Client: The target is the flavin-dependent monooxygenase reductase subunit HsaB: MSLSSTAIEPLRFREALGHYASGITVITTHLEDEPIGFTCQSFHSVSMSPPLVSFSVMSSSGSYPKIRQAGRFAVNILSDEQVRISKQFARRGTDKWHEVEWRESPLGNPIIAGSLHWLDCEIYAEHAAGDHLIVIGEVKALNLQEAAATQPLLYYKGQYRNIAEHCEA

The starting nanobody is: DVQLVESGGGLVQPGGSLRLSCVASGFTFSSYYMGWVRQAPGKGLEWVSEINLSGSTDYADSVKGRFAISRDNAKNTLYLQMNRLKPEDTAVYYCARGEGFSFEDFYAGQGTQVTVSS

Co-folded model of the target and the binder:
């Protein structure tokens, strides 16, 4: 098979994408009596009316089929004190919930203690996109009452980062 | 083409040691989190250890203190030194390239069998 139809080298594409800083989330659901979760960098806003958000997963994702079955999920936006949580939910086959405190959202999804904020969603749509699925959630509840003192956990150029205090509002 | 070729597995008695190697090609090795994932007989895949871009390491509790991951970016090679092996460590060990920091889904080699048995 010829590769001449591909103008973009994967390494250059990954390097270009690394310039786009992101937050980090943990996507969670509760299927029957089992909490499910995974760390996700691909979270983004989609729509104001209805209020929609998105994330993407590999088509071969190990976690997403359980979330699809539940039909609902929470987005836990991580704080800069939650690197351990980010790492723990990124490790397949481990006890991801070891020493993780959480409570149920209005829809029954795990809300991880210490998260900056959370969004409580029902699955709205799912779209194939190359080797990934784009999952759209409709936000049904959210919490903006957390203390403003904590800052987000960031990811930039392949590394965890923190916000610098230089920027003025 | 991305390739990960593991070696160094074998049969060893409890308390013994093995050193696994993984030679990588087809991508910029130094730009990726690398790790080891294993599959014991009849079990699912289990993350064992990882090493990030700056050389920082993490380990599953079950192997901490006994296993040591390292990387040689000049040779595109990932290592796992396994000491004080136990029967519970019997598994196929896969060299894994992380999806960013994530080992939820990953690209893996063919694996190398480690059997710890008296």
């Amino acid at each position: 098979m010829s590769l001449s139809s591909t103008a973009i080298e994967p390494l250059r594409f990954r390097e270009a994408l690394g310039h786009y800083a992101s937050g980090i989330t943990v996507i969670t659901t509760h299927l029957e009596d089992e909490p499910i979760g995974f760390t996700c960098q691909s979270f983004h806003s989609v729509s104001m009316s209805p209020p929609l958000v998105s994330f993407s997963v590999m088509s071969s994702s190990g976690s997403y089929p359980k979330i699809r079955q539940a039909g609902r999920f929470a987005v836990n936006i991580l704080s800069d004190e939650q690197v351990r949580i980010s790492k723990q939910f990124a490790r397949r086959g481990t006890d991801k919930w070891h020493e993780v405190e959480w409570r149920e959202s209005p829809l029954g999804n795990p809300i991880i203690a210490g998260s900056l904020h959370w969004l409580d969603c029902e699955i709205y749509a799912e779209h194939a996109a190359g080797d990934h699925l784009i999952v759209i959630g409709e936000v049904k509840a959210l919490n903006l009452q957390e203390a403003a003192a904590t800052q987000p956990l960031l990811y930039y150029k392949g590394q965890y980062r923190n916000i610098a205090e230089h920027c003025e509002a | 083409d991305v390739q990960l070729v593991e070696s160094g597995g074998g049969l060893v008695q409890p308390g013994g040691s093995l050193r696994l190697s993984c030679v990588a090609s087809g991508f910029t090795f130094s730009s990726y989190y690398m790790g080891w994932v294993r599959q014991a007989p009849g079990k699912g895949l289990e993350w064992v250890s990882e090493i990030n871009l700056s050389g920082s390491t993490d380990y599953a509790d079950s192997v901490k203190g006994r296993f040591a991951i390292s990387r040689d970016n000049a040779k595109n090679t990932l290592y796992l030194q396994m000491n004080r092996l136990k029967p519970e460590d019997t598994a196929v060990y896969y060299c894994a390239r992380g999806e960013g920091f994530s080992f939820e889904d990953f690209y893996a080699g063919q694996g190398t069998q480690v059997t710890v048995s008296s």

Consultant: Every effect described here rests on a model's assessment of a predicted interface, so both structures and outcomes are computed, not measured.

Client: Numbering each chain sequentially, what does the binder replacement F103Y do?

Consultant: It is predicted to diminish binding sharply. F103 forms backbone-to-backbone hydrogen bonds with target A90 and R92. Tyrosine could make those too, so its added hydroxyl may simply fit poorly, but the model cannot place the variant reliably enough to tell. The starting design remains the incumbent.

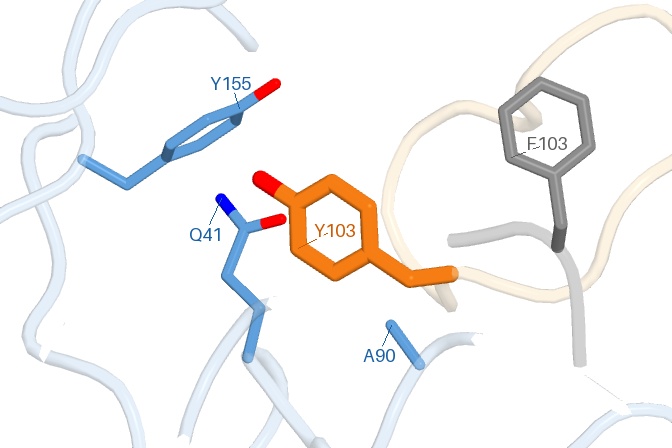
F103Y is overlaid on the earlier pose, with the old side chain gray, the new one orange, and target Q41, A90 and Y155 blue. Each close-up shows one of several predicted models, with close polar atoms joined by dashes; the text follows the consensus of the predictions, so the two can differ.

Client: How does E99D fare?

Consultant: The variant is less likely to bind, by the model. E99 grazes target M58 and H132, while aspartate holds no consistent contact. Since the charge is unchanged, shorter reach is a plausible cause.

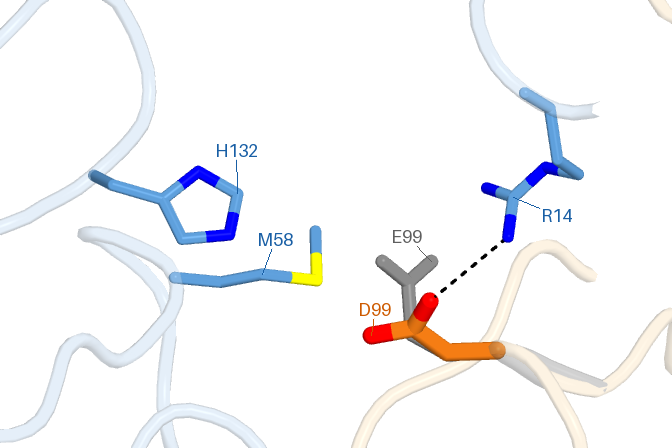
E99D is shown with target R14, M58 and H132.

Client: What about D105Y?

Consultant: It is predicted to impair binding severely. D105 rests against target M58 and S61, hydrogen-bonds to the G62 backbone and forms a salt bridge with R92. The variant has no dependable pose, but a bulky, neutral ring probably cannot stand in for a small carboxylate here.

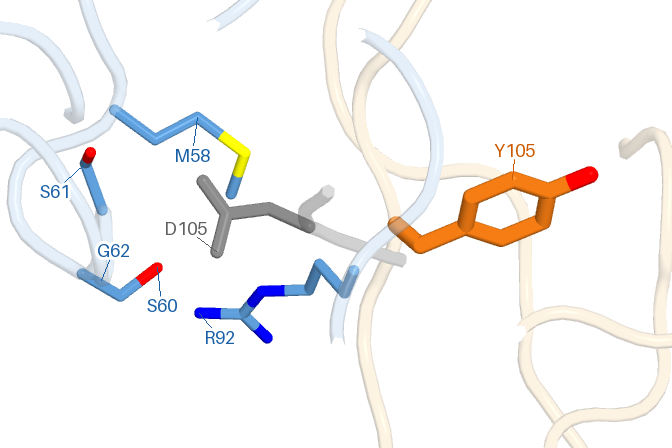
D105Y is shown with target M58, S61, G62 and R92.

Client: What happens with Y33W in CDR1?

Consultant: This replacement is predicted to boost binding. Y33 only skims target Y155, G158 and Y160, whereas tryptophan lies against Y160 and hydrogen-bonds to the G158 backbone. The indole seems to suit this patch by offering both a broad face and an NH donor. The Y33W design becomes the incumbent.

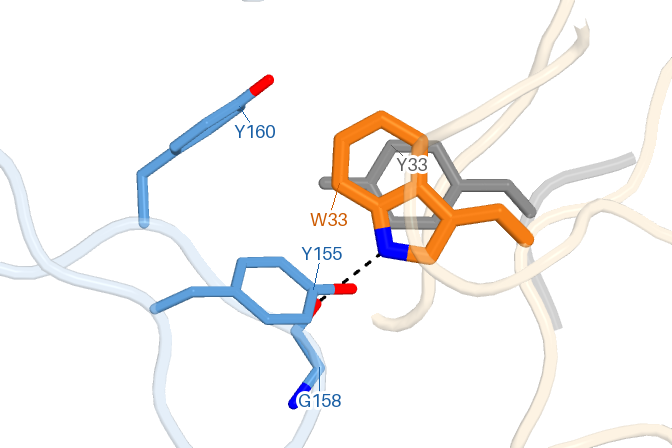
Y33W appears beside target Y155, G158 and Y160.

Client: And G100Y on that background?

Consultant: By the model, it is much less likely to bind. Glycine scarcely meets target Y155, and tyrosine presses against R14, Q41 and Y155. However, binder F101 loses its contact with target A90 and Y160, as does binder L53 with target G158. The ring apparently gains its contacts at the expense of others, so glycine stays.

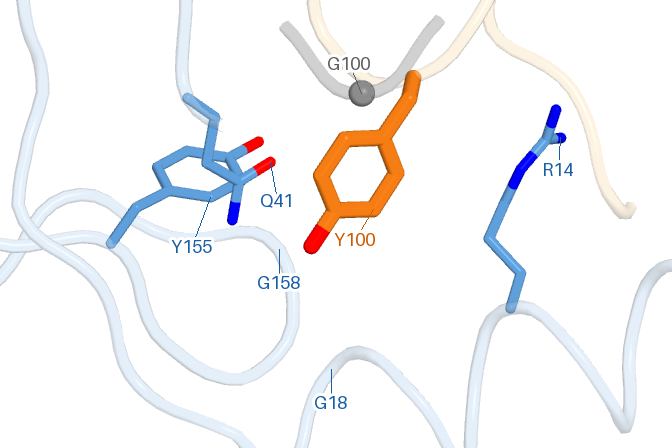
G100Y is shown with target R14, Q41, Y155 and G158.

Client: What does the F101E trial show?

Consultant: Binding is predicted to diminish greatly. In the incumbent, F101 nestles among target I24, T39, Q41, A90, Y155 and Y160, and its backbone hydrogen-bonds to Y155. No reliable placement emerges for the variant. Glutamate would remove the ring and put a charge in largely nonpolar surroundings, which is probably costly.

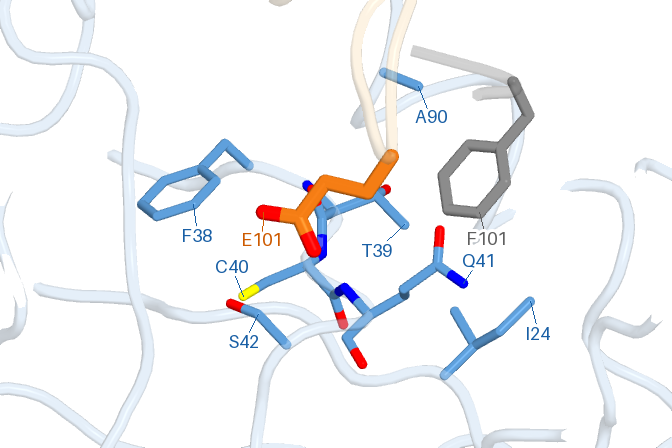
F101E is overlaid on the earlier pose near target I24, T39, Q41 and A90.

Client: How about L53W in CDR2?

Consultant: It is predicted to impair binding substantially. Leucine sits against target G158, and tryptophan keeps that contact while also reaching Q159. The contacts do not explain the loss, but they show that touching more of the target need not help.

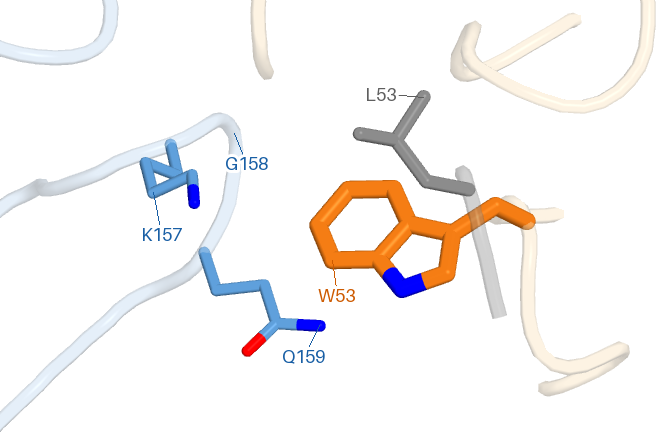
L53W appears beside target K157, G158 and Q159.

Client: What does Y32E do?

Consultant: It makes the design more likely to bind, by the model. Y32 leans on target R14, and glutamate turns that contact into a salt bridge. Binder R97 also lies near R14, so a negative charge may ease the repulsion between the arginines. The incumbent now carries Y32E/Y33W.

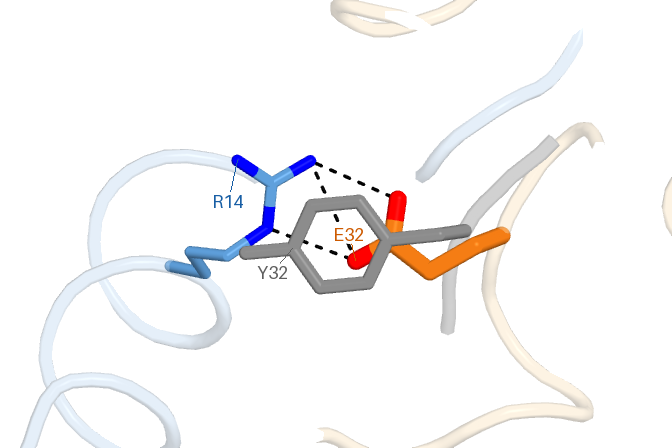
Y32E is shown with target R14.

Client: And F27Y?

Consultant: This is predicted to diminish binding markedly. Either ring only brushes target L11, and binder E104 gains a contact with target A90, so the interface offers no clear explanation. The hydroxyl might disturb how CDR1 folds.

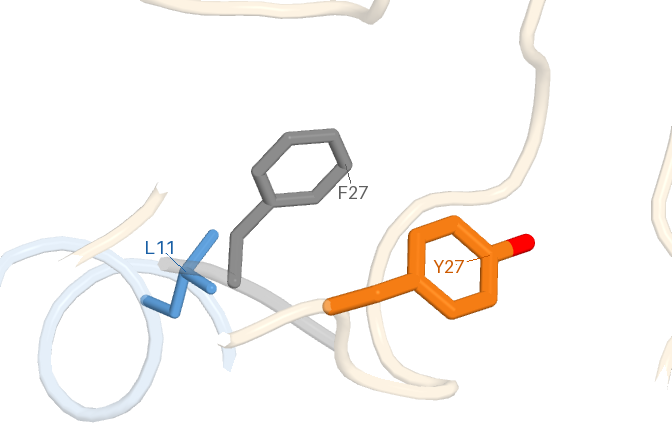
F27Y appears beside target L11.

Client: What if W33Y restores the original tyrosine there?

Consultant: The reversal is predicted to impair binding. Tyrosine just skims target Y155 and G158, giving up the hydrogen bond to G158 and the contact with Y160. Binder L45 also parts from target R92. Tryptophan is thus favored with either Y32 or E32 beside it, and is kept.

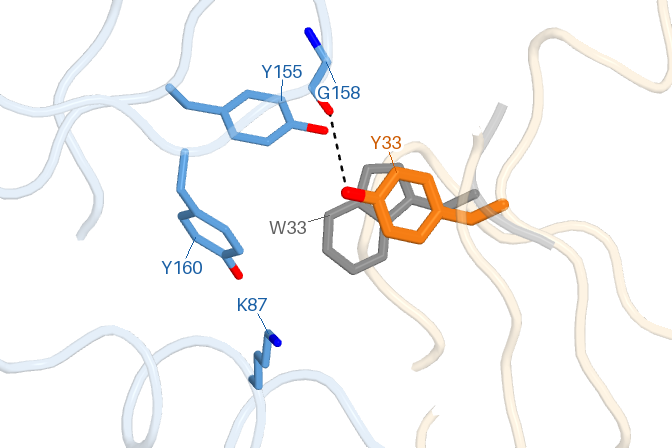
W33Y is shown with target K87, Y155, G158 and Y160.

Client: How does F106Y compare with the incumbent?

Consultant: It is less likely to bind, by the model. F106 lightly touches target M58 and R92, and tyrosine grazes only R92. Binder W33 gains contact with target K87 and a hydrogen bond to Y155, but binder L45, D58 and E104 lose their packing against target R92, R91 and F38, respectively. Those losses may outweigh the gains.

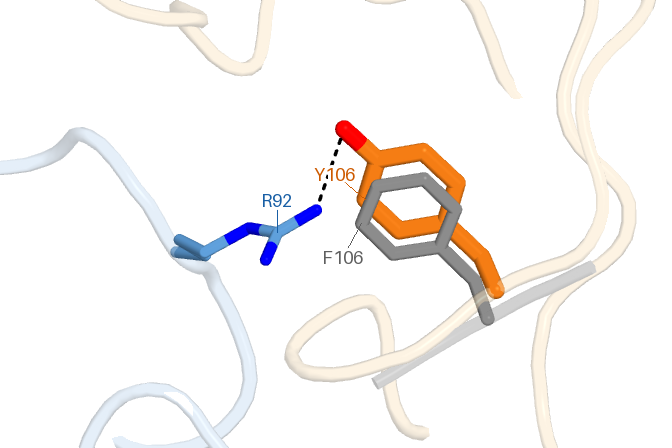
F106Y appears beside target R92.

Client: What comes of L53P?

Consultant: Binding is predicted to diminish. Proline retains only a faint contact with target G158, although new hydrogen bonds join binder W33 to target Y155 and binder E99 to target H132. E99 also settles against target M58. With tryptophan disfavored too, leucine's intermediate size may fit this spot best.

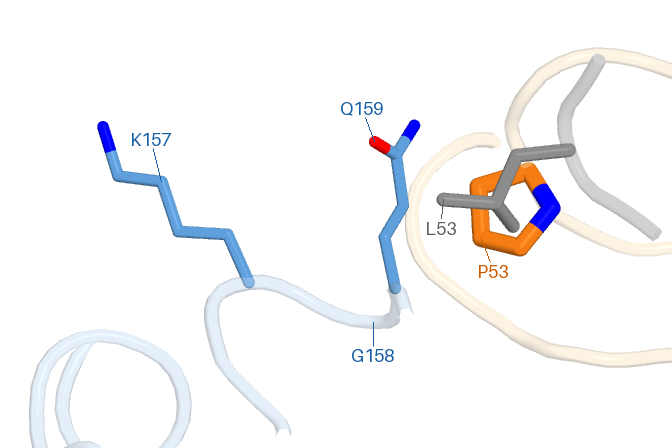
L53P is shown with target K157, G158 and Q159.

Client: What about S102R?

Consultant: By the model, it is far less likely to bind. Serine makes only glancing contact with target A90, and the variant's position on the target is uncertain. There may be too little room for a long, charged side chain.

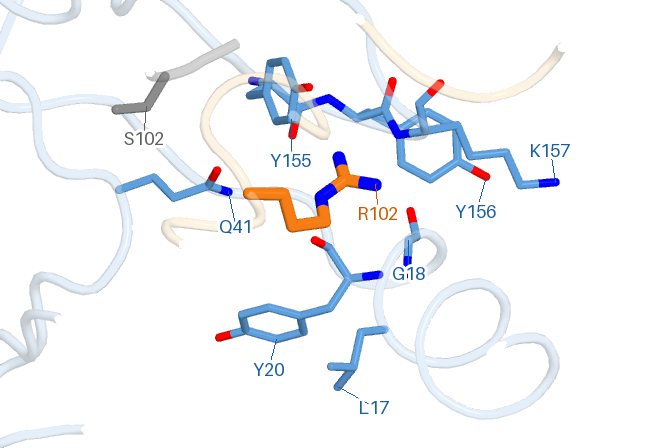
S102R is overlaid on the earlier pose near target L17, Y20, Q41 and Y155.

Client: And G26F?

Consultant: Predicted binding is essentially unchanged. Both residues hardly reach target L11, which suggests a peripheral position with room to spare. Binder Y107 picks up contact with target M58 without evident benefit, and the incumbent keeps glycine.

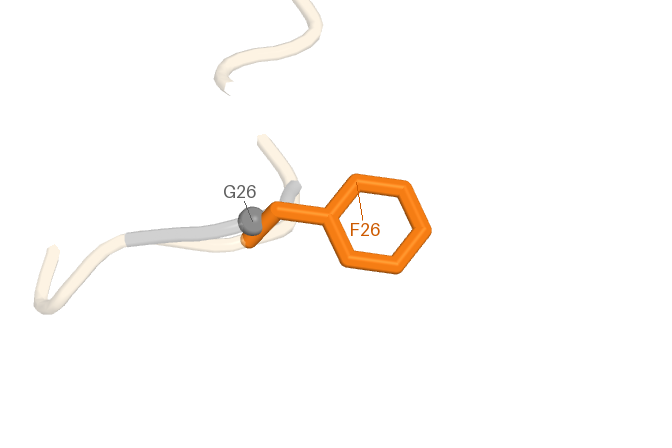
G26F is shown with no target residue close enough to draw.

Client: What does the D105I trial give?

Consultant: It is predicted to impair binding heavily. Aspartate's contacts with target M58 and S61 and its hydrogen bond to G62 give way to faint touches on A90 and R92, and the binder shifts. Binder T28, S31 and L45 gain contacts with target P10, R14 and G93, respectively, but W33 loses target G158 and Y160, and L45 loses target R92. Together with D105Y, this suggests that the target loop around G62 prefers a compact hydrogen-bond acceptor.

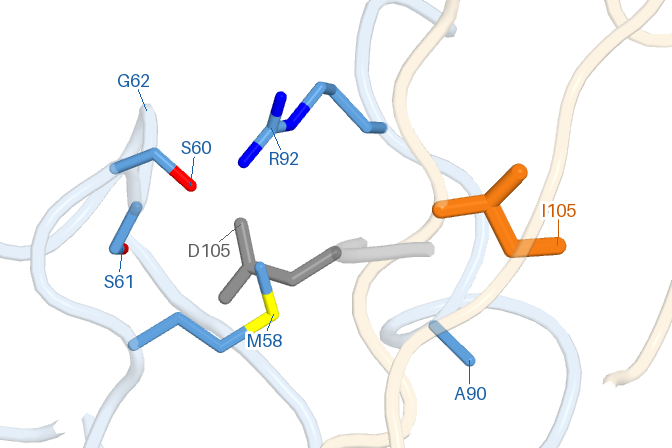
D105I is shown with target M58, S61, G62, A90 and R92.

Client: Which design comes out best overall?

Consultant: Y32E/Y33W, which is predicted to improve binding over the start and has a confidently modelled interface. Its sequence is: DVQLVESGGGLVQPGGSLRLSCVASGFTFSSEWMGWVRQAPGKGLEWVSEINLSGSTDYADSVKGRFAISRDNAKNTLYLQMNRLKPEDTAVYYCARGEGFSFEDFYAGQGTQVTVSS

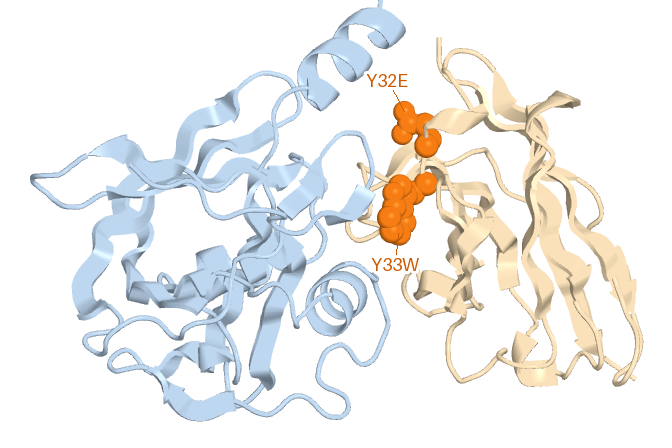
The whole final complex is shown with the target pale blue, the binder pale orange and the Y32E/Y33W side chains as orange spheres.

Client: So what does this target want from a binder?

Consultant: The predictions favor an aromatic, nonpolar side chain at binder position 101, set among target I24, T39, A90, Y155 and Y160. Nearby, the backbone of binder F103 pairs with target A90 and R92, and a small acidic residue at 105 meets the G62 backbone. In CDR1, they favor glutamate at 32 facing target R14, and tryptophan at 33 against target G158 and Y160.

Other acidic binder residues also meet positive charges in the model: E50 pairs with target R91, D58 with K87 and R91, and E104 with K96. Binder W47 lies against target R91 and T94. None of these binder positions is varied, so their importance is inferred from contacts alone.

The predictions argue against bulky residues at binder positions 100 and 102, a negative charge at 101, tyrosine or isoleucine at 105, and shortening E99. They also prefer leucine to tryptophan or proline at 53, and phenylalanine to tyrosine at 27, 103 and 106, where even an added hydroxyl is predicted to diminish binding.